Q: The target is the flagellar protein FliT from Xanthomonadaceae, possibly a single domain of it: MSLPPLQHLASELATLEAALESRDLERAQTIMSSYDRELRGYIEHMGNSVPMDGLRTLLRMQNELLTTMHGLRDALGDEARSAQRAGHALRAYASVGVAL

The starting design is an 80-residue minibinder: MKTELELLEEESKKAAEKNKKDTKEFEELAKEVSKNPNLKKLKEFLTKIVLPMLKIATHITEDKEKIIEEVKKEIEKEKQ

How does it sit on the target?

A: All structures and binding effects here are inferred by computation, not observed. The binder has two helices, and the second supplies most of the interface. Its F45, I49, M53, I56 and I60 follow a largely nonpolar surface that includes the target's L25, M32, L39, L59 and M69. From the first helix, E11 forms a salt bridge with target R56, and F26 rests against target H70 and R73.

Q: What does M53F do in the binder's second helix?

A: This mutant comes out far ahead in the prediction and becomes the best design so far. Methionine meets the target's M32, Q62 and M69; phenylalanine keeps those and adds L16, L65 and L66, suggesting that the ring fills a hydrophobic pocket more completely. The pose also shifts, bringing binder L7 against target R56, binder L8 against target L55, and binder E4 into a salt bridge with R56.

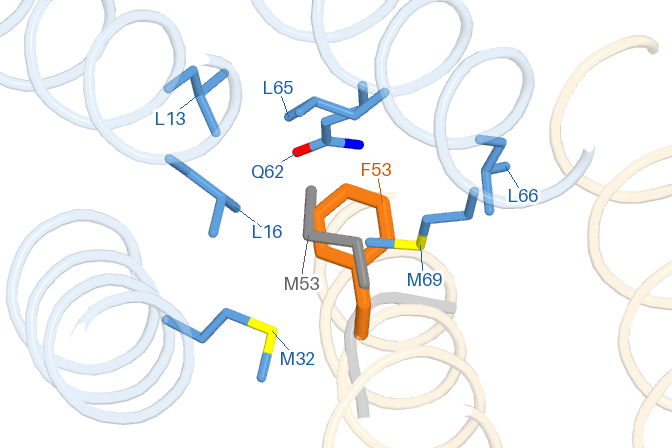
M53F is shown with the old side chain gray, the new one orange, and target residues including L16, M32, L65 and M69 blue. Each close-up shows one of several predicted models, with close polar atoms joined by dashes; the description keeps to bonds found in a majority of the models.

Q: With F53 in place, what about D63A, farther along that helix?

A: It comes out level and is not kept. Alanine lies against target I43 just as aspartate does, so the charge seems dispensable. Elsewhere, some contacts form and others lapse, including a hydrogen bond from binder D22 to target H70.

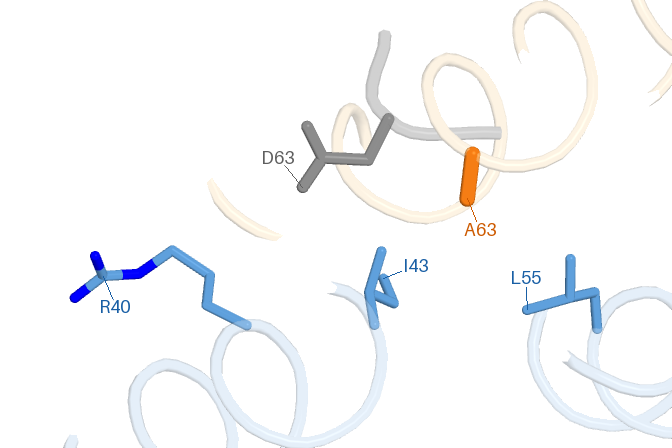
D63A is shown with target R40, I43 and L55.

Q: And E25Q, in the first helix?

A: The prediction hardly moves, so E25 stays. Its salt bridge with target R73 gives way to a faint contact between glutamine and target H70, which suggests that the charge pair contributes little.

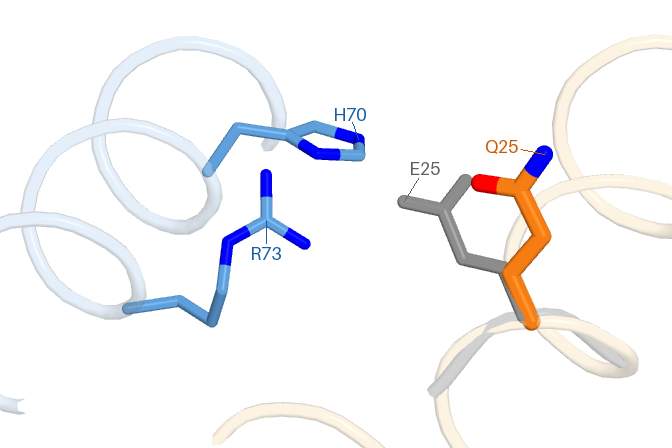
E25Q appears beside target H70 and R73.

Q: How does E74D fare, late in the second helix?

A: It ties with the best design so far and is set aside. Both the longer and the shorter acid only graze N48, in a target loop.

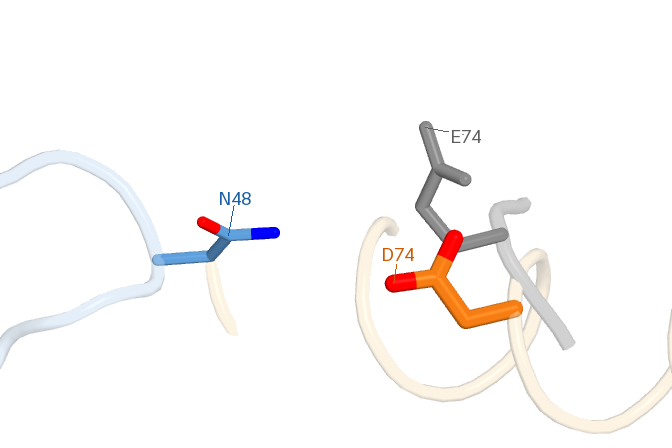
E74D is drawn with target N48.

Q: What about V71L nearby?

A: The mutant is neither ahead nor behind, and valine remains. Leucine settles against target N48 and M52, which valine only brushes, while binder I60 loses contact with target Y35.

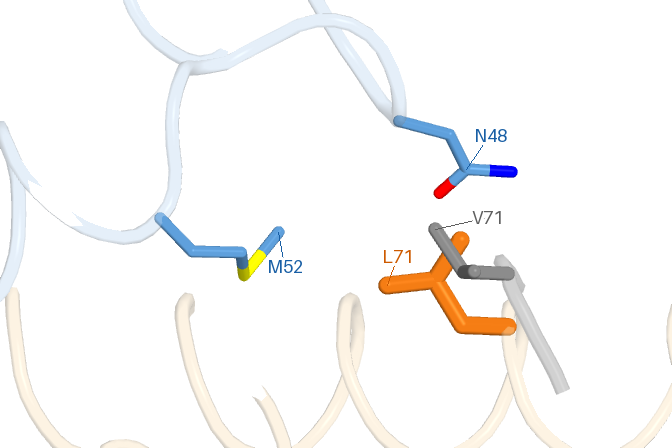
V71L is shown beside target N48 and M52.

Q: What happens with D22M, in the first helix?

A: It falls far behind in the prediction and is dropped. Aspartate hydrogen-bonds to target H70, but the mutant cannot be placed reliably on the target, so its contacts are unknown. A small polar residue may suit this spot better than a long nonpolar one. The bond alone is an unlikely explanation, since D63A loses it without penalty.

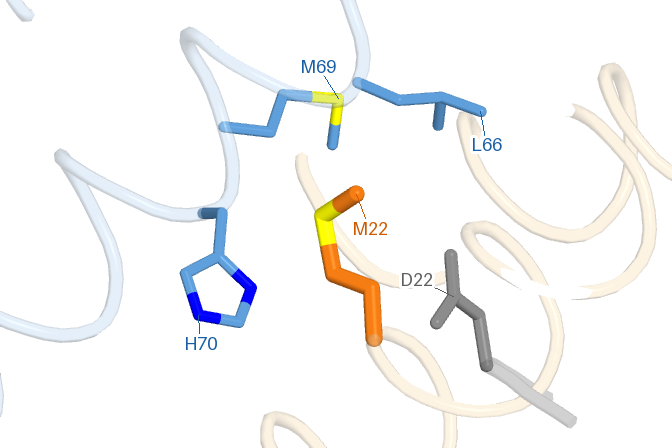
D22M appears with target L66, M69 and H70.

Q: And I60F, in the second helix?

A: This one comes out ahead, and F60 joins F53 in the best design so far. Isoleucine contacts target Y35 and L39. Phenylalanine gives up Y35, keeps L39 and reaches I43, L55, L58, L59 and Q62, probably filling a leucine-rich hollow that isoleucine cannot span. The predicted gain comes even though binder E11 loses its packing against target R56, and binder K64 its hydrogen bond to the backbone of target L55.

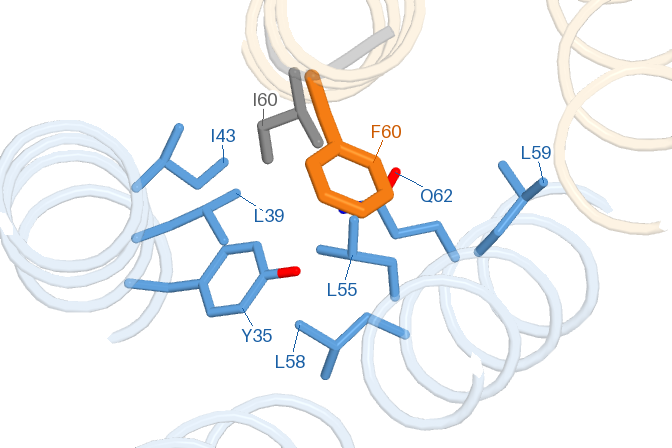
I60F is shown among target Y35, L39, I43, L55, L58, L59 and Q62.

Q: What does F60Y do at the same position?

A: It draws level, so F60 is retained. Tyrosine has the same neighbours and adds a hydrogen bond to the backbone of target L55. The shared ring seems to be what counts, and the bond may merely repay the cost of burying a hydroxyl.

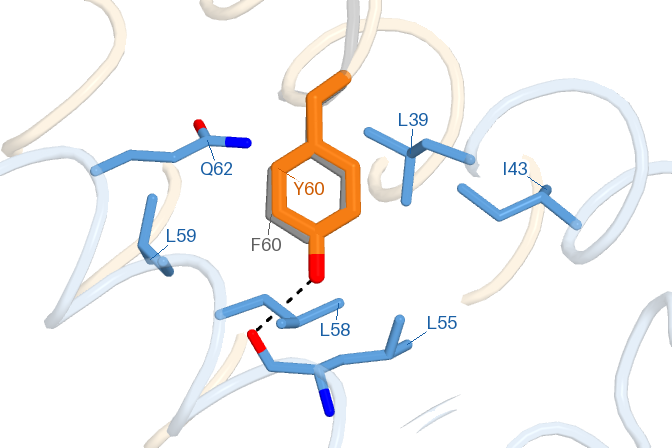
F60Y is drawn with target L39, I43, L55, L58, L59 and Q62.

Q: How about E4Q/K48H, one mutation in each helix?

A: Together they leave the prediction about where it is, and neither is kept. Glutamine stays against target D53 and replaces the salt bridge to target R56 with a hydrogen bond. Histidine only skims target Q29 and M32, whereas lysine rests on Q29.

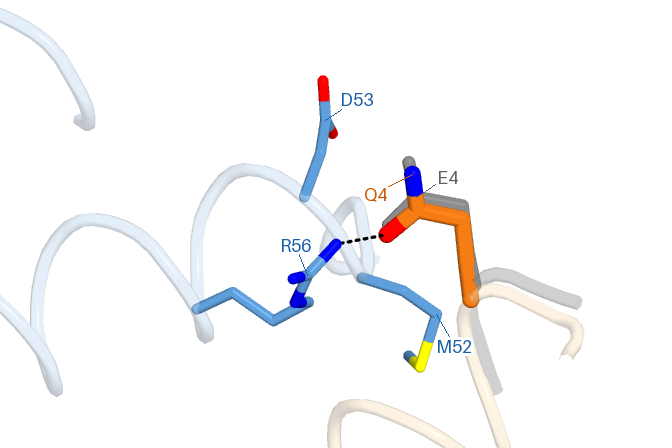
E4Q appears with target M52, D53 and R56.

Q: And F26I/N38G, in the binder's first helix and loop?

A: The pair comes out even and is not adopted. Isoleucine retains little of the ring's contact with target H70 and R73. Asparagine grazes target A80 and Q84, glycine only A80. Binder L46 and I49 gain contacts with target R73 and M69 respectively, which may compensate.

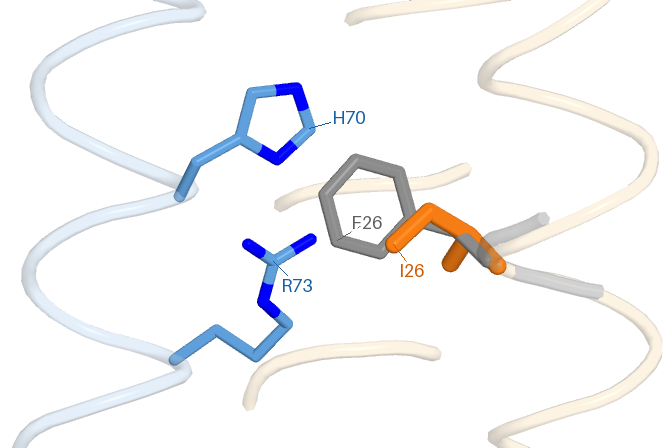
F26I is shown beside target H70 and R73.

Q: What does H59T do in the second helix?

A: It makes no appreciable difference, and H59 stays. Histidine hydrogen-bonds to target R40, while threonine finds no lasting partner on the target, so that bond appears optional.

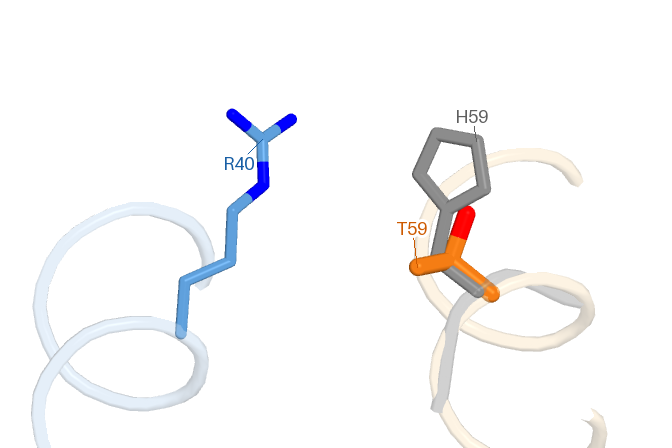
H59T is drawn with target R40.

Q: What about F26N on its own?

A: The prediction is level, leaving F26 in place. Asparagine hydrogen-bonds to target H70 and R73, polar side chains that can evidently accommodate either this or a ring. Among other adjustments, binder D22 stays against H70 but loses its hydrogen bond.

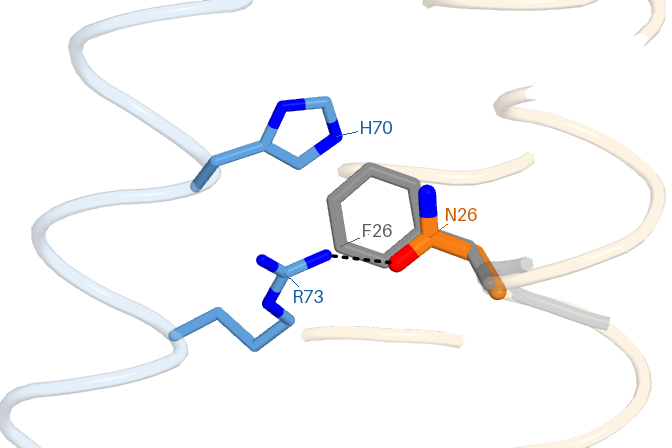
F26N appears next to target H70 and R73.

Q: How does E70D fare in the second helix?

A: It finishes even and is not carried forward. Aspartate sits more snugly against target N48 than glutamate does, without a predicted benefit.

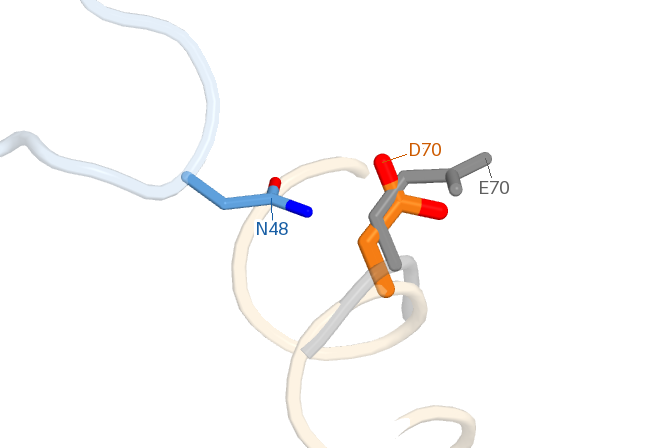
E70D is shown with target N48.

Q: And N38Q, in the binder's loop?

A: This is a tie, so N38 remains. Asparagine's slight contacts with target A80 and Q84 disappear, and glutamine makes no consistent replacement. The position seems to matter little.

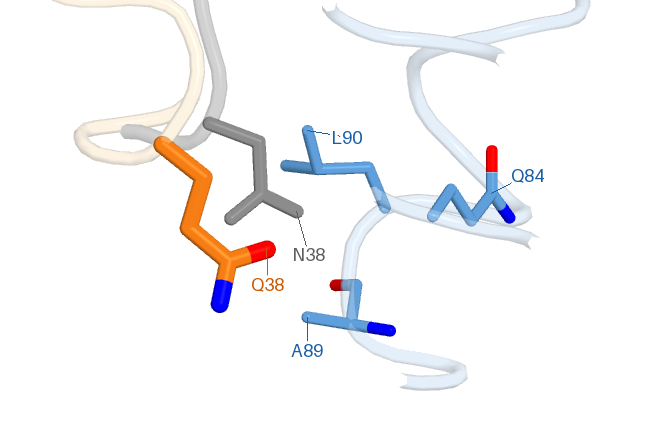
N38Q is drawn with target Q84, A89 and L90.

Q: What happens with I67L, in the second helix?

A: It keeps pace with the best design so far without replacing it. Isoleucine lightly touches target I43, G47, N48, M52 and L55. Leucine fits more closely against G47, N48 and M52, but closer contact around this loop again earns nothing.

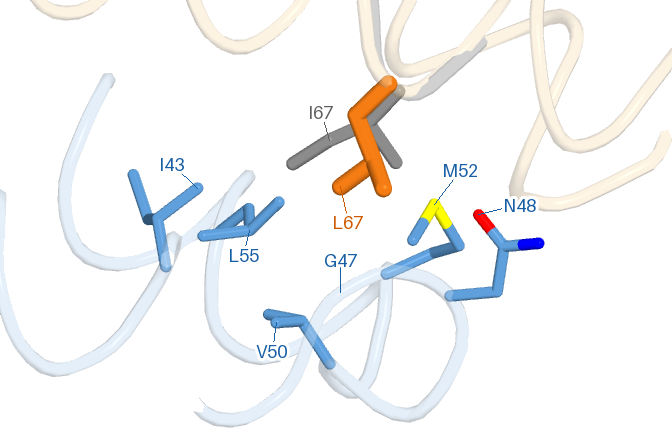
I67L appears among target I43, G47, N48, M52 and L55.

Q: What about F26M, back in the first helix?

A: Methionine comes out level with phenylalanine, which stays. It holds the contact with target R73 but not H70. Elsewhere, binder I49 gains target M69, while binder A15 loses target L59 and binder H59 its bond to target R40. Position 26 appears to tolerate quite different chemistries.

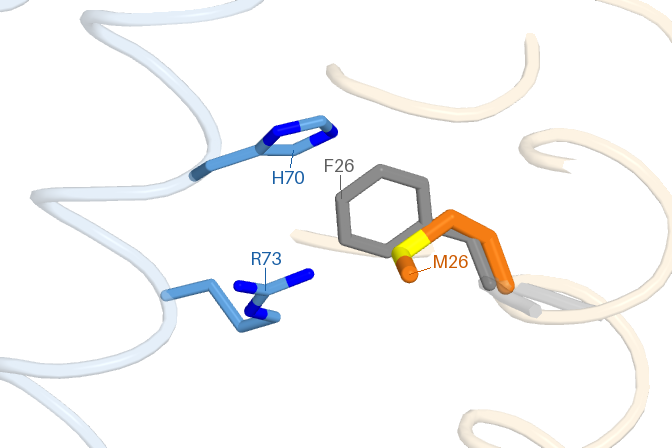
F26M is shown with target H70 and R73.

Q: And S12N/K64V, one in each helix?

A: The prediction puts this mutant ahead, and both mutations enter the best design so far. Asparagine lies against target L59, which serine scarcely reaches. Valine keeps lysine's contact with target L55 but not L59. Binder L5, E11 and K18 gain packing against target M52, R56 and N63 respectively, while binder A15 loses L59. Removing a charge beside the target's leucines may help, as may the closer fit of the first helix, but neither mutation can be credited separately.

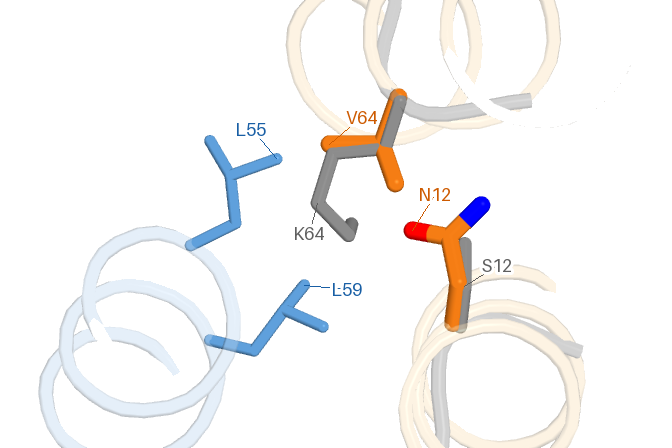
S12N/K64V is drawn with target L55 and L59.

Q: On that background, what does E74S do in the second helix?

A: It comes out about even, and E74 is kept. Glutamate now hydrogen-bonds to target N48, which serine only brushes. As with E74D, the side chain here seems to have little influence.

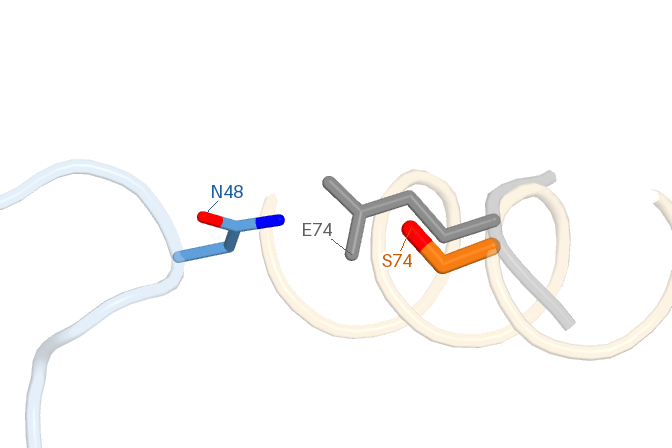
E74S appears beside target N48.

Q: Which design is best overall?

A: The one carrying S12N/M53F/I60F/V64 in place of K64, which comes out far ahead of the start and has a confidently predicted interface: MKTELELLEEENKKAAEKNKKDTKEFEELAKEVSKNPNLKKLKEFLTKIVLPFLKIATHFTEDVEKIIEEVKKEIEKEKQ

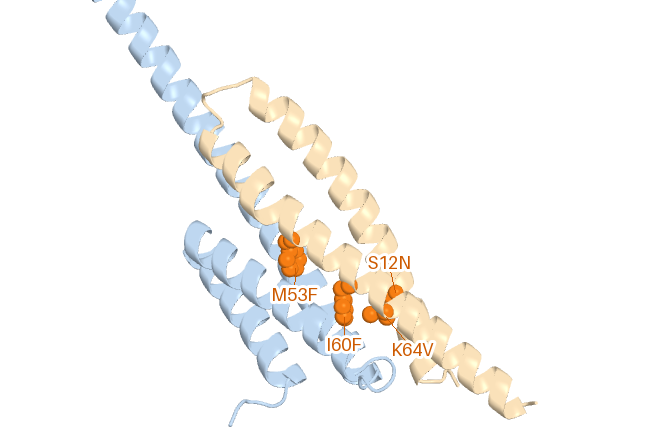
The whole final complex is shown with the target pale blue, the binder pale orange, and side chains that differ from the start as orange spheres.

Q: So what does this target want from a binder?

A: The predictions chiefly favor aromatic side chains in the hydrophobic recesses between its helices. Binder F53 gives the largest gain, amid target L16, M32, L65, L66 and M69. At binder position 60, phenylalanine or tyrosine suits the patch around target L39, L55 and L58. The binder's nonpolar F45, I49 and I56 extend this face, although no mutant tests them. Binder N12 and V64, a neutral amide and a small hydrophobic residue, are favored as a pair near target L59 and L55.

Around that core, the predictions tolerate the substitutions at binder positions 25, 26, 38, 59 and 63, and do not reward closer contact with the target's N48 loop. They favor keeping aspartate at binder position 22, beside target H70, and avoiding methionine there.